# A nanobody on structural protein P5

## The surface and the starting design

The binder covers a surface of structural protein P5, a bacterial protein, built from helices and the loops between them. It is rich in arginines, with a few acids set among them, and it also offers backbone groups in exposed loops and a greasy patch around a tryptophan. The binder is a nanobody, and all three of its variable loops (CDR1, CDR2 and CDR3) touch the target.

Target sequence: MDRMPRGIRNNNPGNIRHGEDWKGLAEDQPDDAFCTFVDPQYGIRAMGRVLLNYQRRHGINTVEGIVNRWAPPVENDTGAYVAHVAQRLGVNAEEPIVVTEHLEDLVTALIVHENGVNPYDVEVIMEGCQMARV

Starting nanobody sequence: EVQLVESGGGLVQPGGSLRLSCTTSTSFFRSYLMGWYRQAPGKQRELVASISGDGGTDYADSMKGRFTISRDNARNTVFLEMNNLTTEDTAVYYCNAKLGERVLNDKEYWGQGTQVTVSS

Predicted structure:
Amino acid sequence: MDRMPRGIRNNNPGNIRHGEDWKGLAEDQPDDAFCTFVDPQYGIRAMGRVLLNYQRRHGINTVEGIVNRWAPPVENDTGAYVAHVAQRLGVNAEEPIVVTEHLEDLVTALIVHENGVNPYDVEVIMEGCQMARV
Amino acid sequence: EVQLVESGGGLVQPGGSLRLSCTTSTSFFRSYLMGWYRQAPGKQRELVASISGDGGTDYADSMKGRFTISRDNARNTVFLEMNNLTTEDTAVYYCNAKLGERVLNDKEYWGQGTQVTVSS
Repeated sequence: MDRMPRGIRNNNPGNIRHGEDWKGLAEDQPDDAFCTFVDPQYGIRAMGRVLLNYQRRHGINTVEGIVNRWAPPVENDTGAYVAHVAQRLGVNAEEPIVVTEHLEDLVTALIVHENGVNPYDVEVIMEGCQMARV
Repeated sequence: EVQLVESGGGLVQPGGSLRLSCTTSTSFFRSYLMGWYRQAPGKQRELVASISGDGGTDYADSMKGRFTISRDNARNTVFLEMNNLTTEDTAVYYCNAKLGERVLNDKEYWGQGTQVTVSS
């Protein structure tokens, strides 16, 4: 248990903090900083909902813009995060993207950065992202 | 809704010290970036200091070394310790709570403010 990354243990691979009434929150919340979901698909859904909303509500559609909102400098090495995500997506950090067309890739890149690993089969990622799109 | 209640303001002589407190009503206090802002008459509101749930701090350059922000997550309280006060520190000081990372809707709440007056 202690060797598993916190986000993986919480079924919250995006390390989303408490404060929203997310679908799929577990009855027990053992981590006082971060949400625990009943399964990883709901944690991934929450990530997808946030990322889609960045473009829909705020017009944010570049890796640089997305990551600055997702992991602002006050708590993160945002520059390193931007570089990592841009490299994984194969885009320039300031290049406009259509978030829904890149959602699985974005979610996967964020999971790897947050947790050091992506332990999930592609079907789990796709299911969580599809749940976010509806 | 998150309610923020400031206290600890008042009249102090130059060179003096004050400690401001802000207590919040939320059960998710640790998720919020807490901050102190100030607004002097005729001026725009400006950041004084902020502190994350994990203890990361940020200070405006002009306050560096004189002011200290801290938080007590168990008591839902953020503090600002102000030392070596000058007349230029006279302002209304506001508590602020922000939740803006990895959320559907940004959340920001302000207290009503507490007056700090530095005068001989």

Residue numbers simply count along each chain, without an antibody numbering scheme. All the structures here are models, and every statement about binding is a prediction drawn from them, not a measurement.

In the starting model, CDR3 did most of the work. Binder R102 reached target W70, the backbone of G14 and the acid E114, while binder L104 sat among target W22, R49, V50 and N53. Binder D106 paired with target R69. From CDR1, binder F28 lay against target H18 and G19, and binder S31 met R17 and the backbone of H18. In CDR2, binder D54 formed a salt bridge with target R17. This design was the first current lead.

## From R17 to the W70 pocket and R57

Step 1 combined L33T in CDR1 with G53N in CDR2. Predicted affinity was about the same, so the starting design remained the current lead. Binder L33 had only grazed target V74, and T33 made no steady contact. N53 gained a hydrogen bond to target R17, where G53 had made no steady contact. That polar gain may have been too small to matter, since binder D54 already engaged R17.

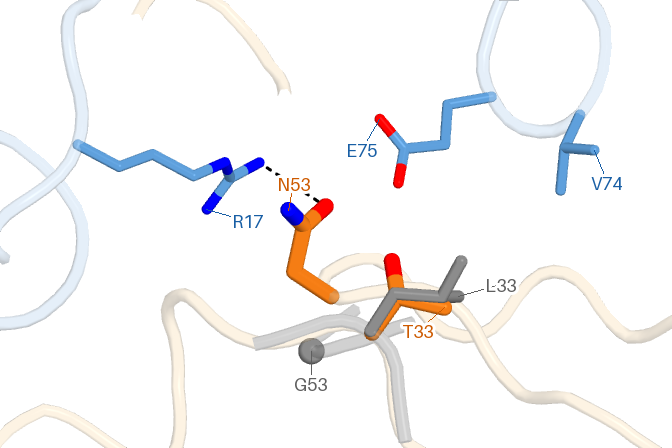
Close-up of the L33T and G53N swaps, with the old side chains in gray, the new ones in orange and target residues R17, V74 and E75 in blue. Only one of the repeated predictions is pictured each time, with dashes for its possible hydrogen bonds; the text goes by what most predictions agree on, which may be fewer bonds.

Step 2 made a single swap in CDR3, R102K. It was predicted to be severely damaging, and the current lead was unchanged. K102 kept the salt bridge to target E114 and still touched W70, but the side chain's hydrogen bonds to the backbone of G14 and W70 were gone. Positive charge alone therefore seems not to be enough; arginine's larger capacity for hydrogen bonding probably matters here.

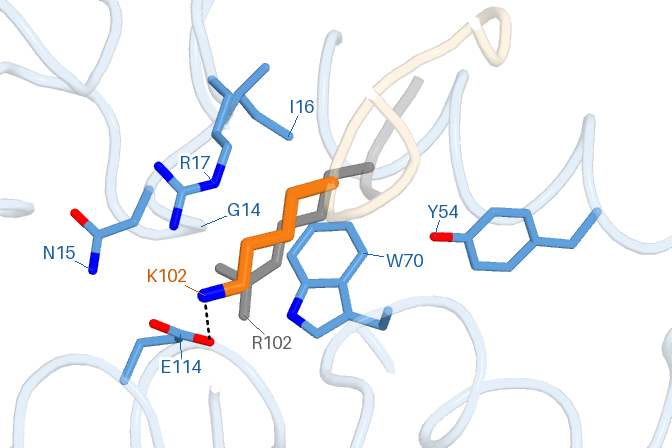
Close-up of the R102K swap, with target residues G14, N15, I16, R17, Y54, W70 and E114.

Step 3 placed two swaps in CDR3, G100T and N105F. The pair was a better predicted binder and became the current lead. Position 100 only brushed target R69 before and after. At position 105, the asparagine's hydrogen bond to target R57 gave way to packing by the phenylalanine against the same residue. A broad aromatic face may suit the long arginine side chain, though the two swaps were not tested apart.

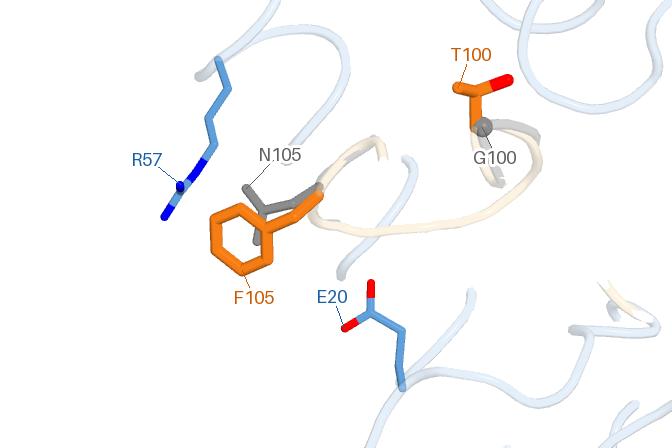
Close-up of the N105F and G100T swaps, with target residues E20 and R57.

## Charges around R17, R69 and E75

Step 4 joined L33D in CDR1 to F105M in CDR3. Predicted binding was roughly level with the current lead, which stayed in place. D33 made a salt bridge with target R17 but also brought its negative charge near E75, and binder D54 lost its own salt bridge with R17. M105 only grazed R57, where F105 had packed. The new charge pairing may simply have replaced the old one.

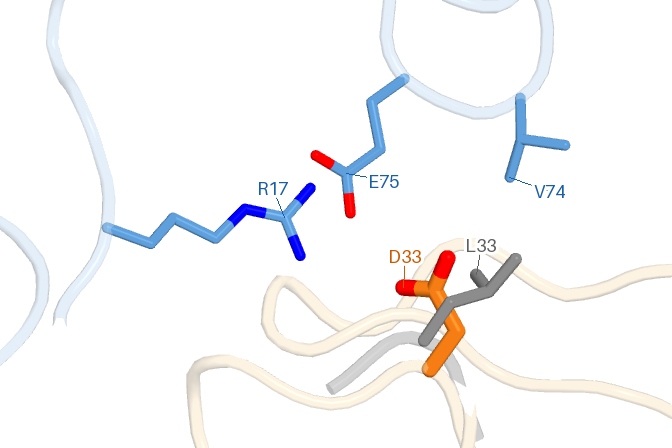
Close-up of the L33D swap, with target residues R17, V74 and E75.

Step 5 brought together R30P in CDR1 and D106S in CDR3. The result was a poorer predicted binder, and the current lead was kept. Binder R30 had sat near target R6, a like charge, and packed on A33; P30 packed on D32 and A33. S106 made no steady contact, so the salt bridge from D106 to target R69 disappeared. Losing that charge pair is a plausible cause, but R30P could have contributed.

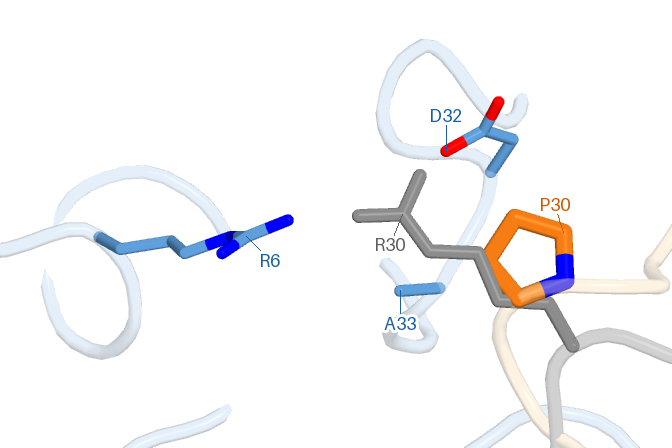
Close-up of the R30P swap, with target residues R6, D32 and A33.

Step 6 put E101G and D106E together in CDR3. A predicted gain followed, and this design became the current lead. Binder E101 had packed on target P72 with its negative charge close to E75; G101 instead made a hydrogen bond from its backbone to Y54. E106 preserved the salt bridge with target R69. Relief of the repulsion near E75 may have helped, although the test did not separate the two swaps.

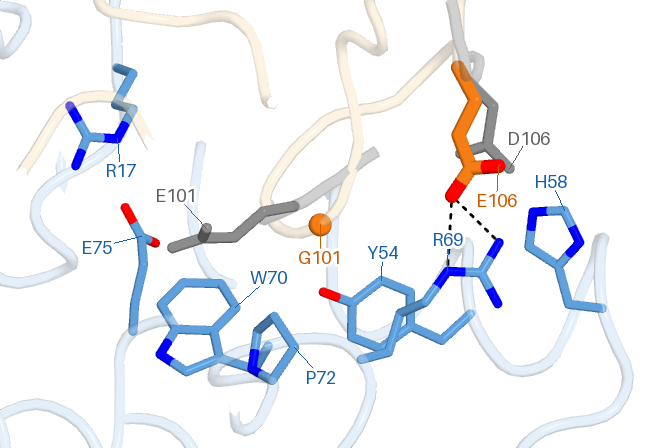
Close-up of the E101G and D106E swaps, with target residues R17, Y54, H58, R69, W70, P72 and E75.

## CDR1, CDR2 and the loop from G14 to G19

Step 7 coupled F28K in CDR1 with D58N in CDR2. Predicted affinity was far lower, and the current lead did not change. Binder F28 had packed on target H18 and G19, while K28 kept only G19. Position 58 barely met V74 in either form. Contacts from CDR3 to target E20 and V50 were also lost. Exchanging an aromatic ring for a charged chain may have hurt, but this pair alone could not show which swap was responsible.

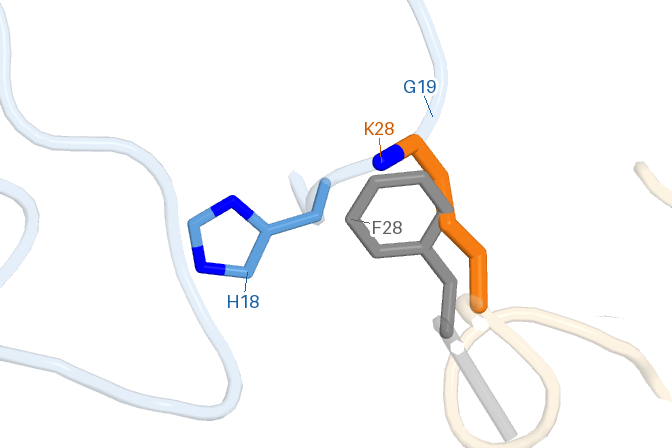
Close-up of the F28K swap, with target residues H18 and G19.

Step 8 returned to CDR3 with R102N alone. This swap was predicted to weaken binding greatly, and the current lead stood. N102 still formed hydrogen bonds to target backbone, now at G14 and N15, and still packed on W70. What it lacked was the salt bridge to E114, which a short, neutral side chain cannot supply. With the lysine result, this suggests that position 102 needs both the charge and the hydrogen bonding of arginine.

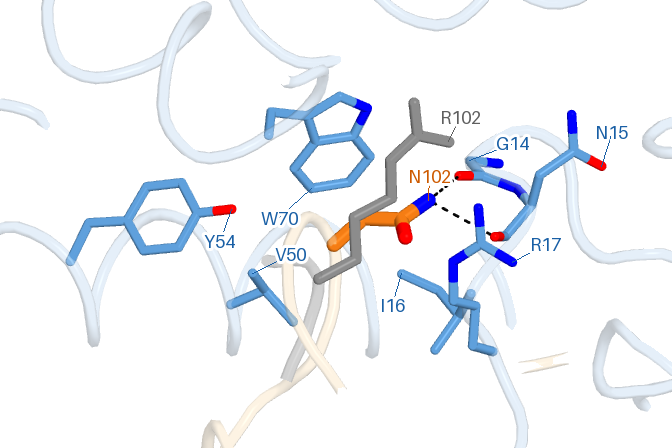
Close-up of the R102N swap, with target residues G14, N15, I16, R17, V50, Y54 and W70.

Step 9 tested D58N in CDR2 by itself. It brought a large predicted loss, leaving the current lead as it was. Binder D58 had barely touched target V74, and N58 had no steady contact. Elsewhere, binder F28 lost its packing on G19, and S31 lost its contacts with R17 and the backbone of H18. The direct contacts at position 58 do not explain so large an effect.

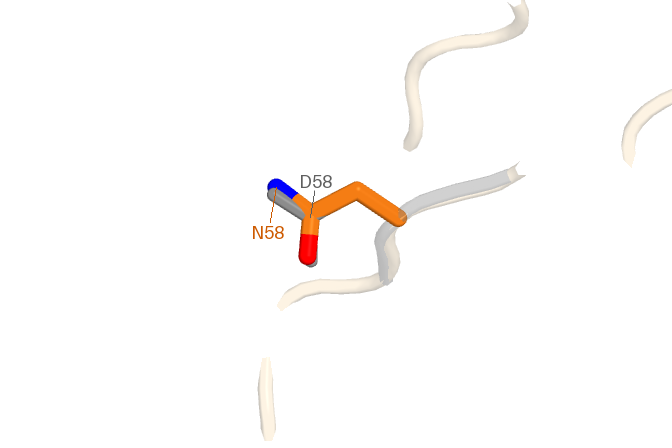
Close-up of the D58N swap, with the old binder laid onto the new pose and no target residue close enough to be drawn.

Step 10 paired S31D in CDR1 with L99P in CDR3. The pair was predicted to be highly damaging, so the current lead remained. Binder S31 had met target R17 and the backbone of H18, while L99 had only skimmed H18 and G19. The modelling gave no trustworthy placement of the variant on the target, so its new contacts cannot be read and neither swap can be singled out.

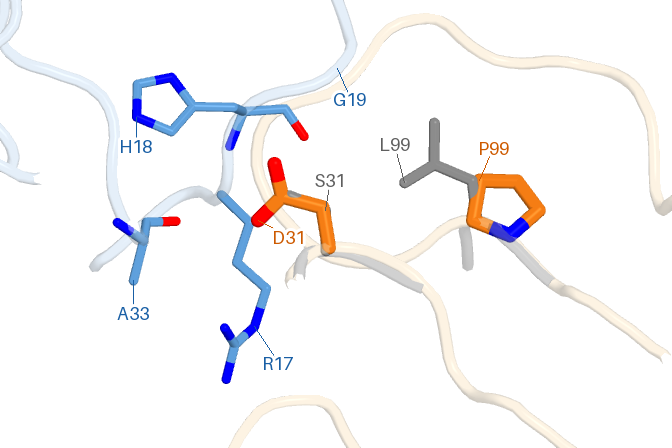
Close-up of the S31D and L99P swaps, with the variant laid onto the earlier design's pose and target residues R17, H18, G19 and A33.

Step 11 examined S31M in CDR1 alone. It was a far poorer predicted binder, and the current lead held. M31 packed on target H18 but lost both the hydrogen bond to that residue's backbone and the packing on R17. A greasy side chain cannot replace serine's hydroxyl in that bond, which probably accounts for part of the loss.

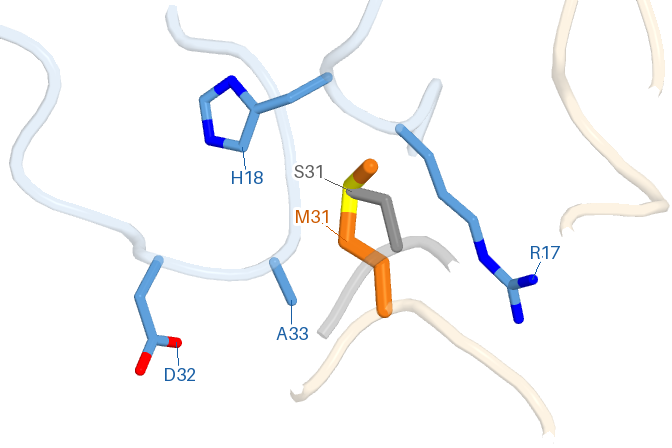
Close-up of the S31M swap, with target residues R17, H18, D32 and A33.

Step 12 joined S31N in CDR1 to S52T in CDR2. Predicted affinity was lower, and the current lead carried on. N31 retained the serine's contacts with target R17 and the backbone of H18. T52, however, packed on V74 in place of S52's packing and hydrogen bond with E75. Losing that polar contact may have contributed, but the swaps were not separated.

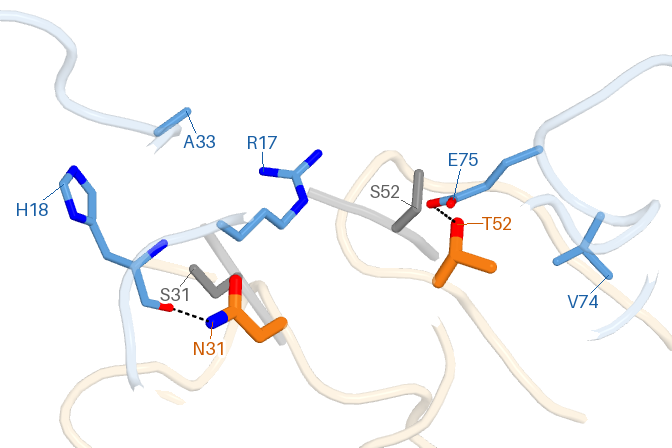
Close-up of the S31N and S52T swaps, with target residues R17, H18, A33, V74 and E75.

## CDR3 between E20 and W70

Step 13 combined F28T in CDR1 with R102Y in CDR3. Binding was predicted to be much weaker, and the current lead was retained. The pair removed the aromatic side chain facing target H18 and G19 as well as the arginine that reached G14, W70 and E114. No dependable model of the complex emerged. Tyrosine lacks the positive charge to pair with E114, but the shares of the two swaps remain unknown.

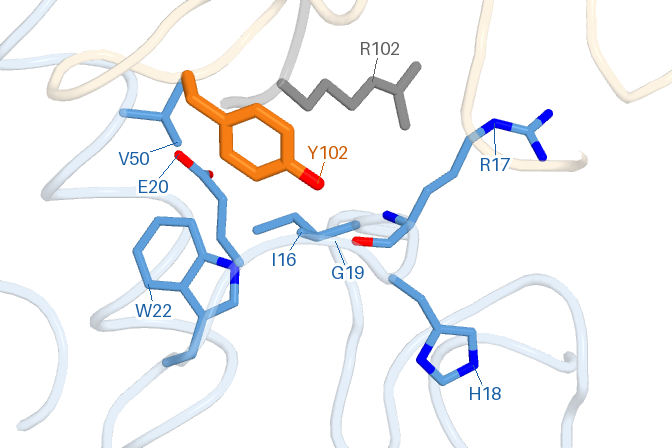
Close-up of the R102Y swap, with the variant laid onto the earlier design's pose and target residues I16, R17, H18, G19, E20, W22 and V50.

Step 14 changed one CDR3 residue, L99F. It was predicted to strengthen binding, and the new design became the current lead. Binder L99 had barely reached target H18 and G19, whereas F99 packed on G19 and E20. Binder V103 gave up its packing on E20. The larger aromatic side chain probably covers this part of the loop better, and here the predicted gain belongs to a single swap.

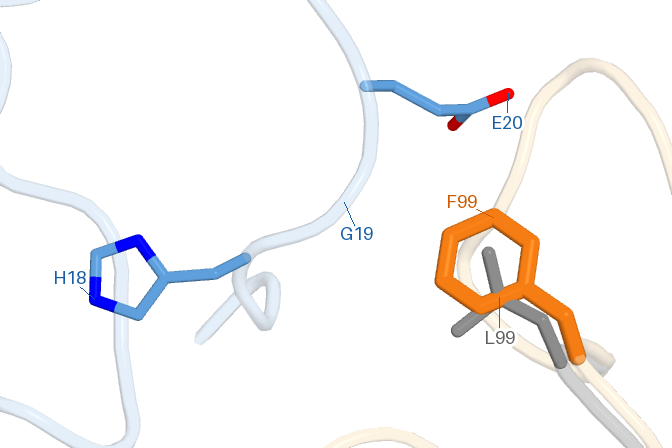
Close-up of the L99F swap, with target residues H18, G19 and E20.

Step 15 paired G101R with R102M, neighbors in CDR3. The predicted loss was large, and the current lead stayed put. G101 had offered its backbone to target Y54, and R102 had held G14, W70 and E114. The variant had no reliable modelled pose. Methionine cannot form the salt bridge to E114, but the bulky, charged R101 may also have interfered.

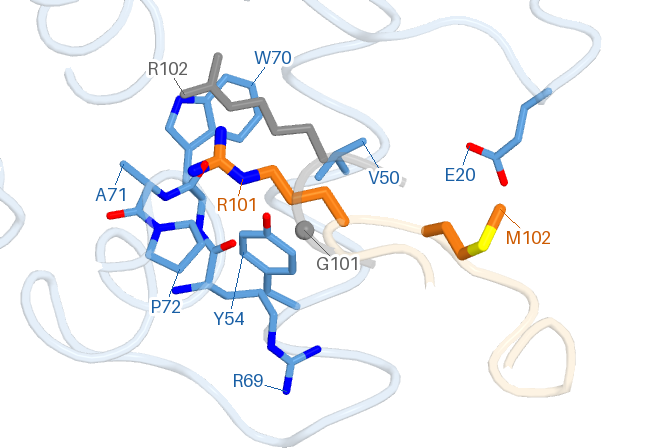
Close-up of the R102M and G101R swaps, with the variant laid onto the earlier design's pose and target residues E20, V50, Y54, R69, W70, A71 and P72.

Step 16 matched S50Q in CDR2 with T100Y in CDR3. The pair was predicted to be tolerated, with affinity about the same, and the current lead was not replaced. Position 50 barely touched target V74 in either form. Y100 gained packing and a hydrogen bond at R69, where T100 had only brushed past. Binder E106 already paired with R69, so the extra contact may have added little.

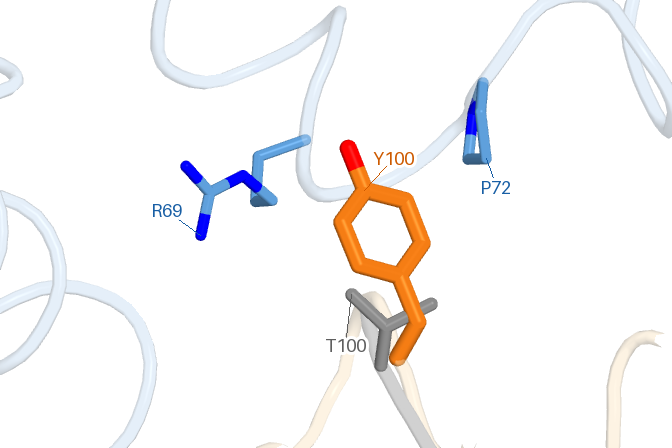
Close-up of the T100Y swap, with target residues R69 and P72.

The best design overall was therefore the one from step 14, carrying L99F, G100T, E101G, N105F and D106E. Its predicted gain over the starting nanobody was large.

Final nanobody sequence: EVQLVESGGGLVQPGGSLRLSCTTSTSFFRSYLMGWYRQAPGKQRELVASISGDGGTDYADSMKGRFTISRDNARNTVFLEMNNLTTEDTAVYYCNAKFTGRVLFEKEYWGQGTQVTVSS

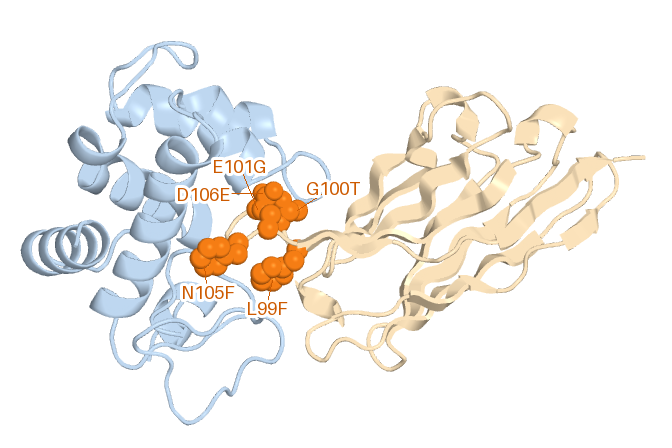
The whole final complex, with the target in pale blue, the binder in pale orange and the side chains that differ from the start shown as orange spheres.

## What this surface wants from a binder

The predictions favor keeping arginine at binder position 102. Lysine and asparagine each failed there alone, and tyrosine and methionine failed in pairs. Only arginine combined the salt bridge to target E114 with hydrogen bonds to the backbone of G14 and W70.

Around the rest of CDR3, they favor a phenylalanine at 99 against G19 and E20, the clearest single improvement. Phenylalanine at 105 beside R57 and an acid at 106 facing R69 also look favorable, though the evidence comes from paired swaps. Glycine at 101 avoids a negative charge near E75, with the same caution. Binder L104, never varied, fills the patch formed by W22, R49, V50 and N53 and is a sensible residue to keep.

In CDR1, serine at 31 is favored; methionine was clearly poor alone, while asparagine and aspartate were tested only in pairs. F28 is worth keeping for H18 and G19, but its own contribution was never isolated. In CDR2, D58 should stay even though its contacts do not explain why, and S52 is a cautious choice near E75. Positions 33, 50, 53 and 100 appeared more permissive in the pairs tried. The main things to avoid are losing the arginine at 102, putting a greasy side chain at 31, and assuming that an added contact must improve predicted binding.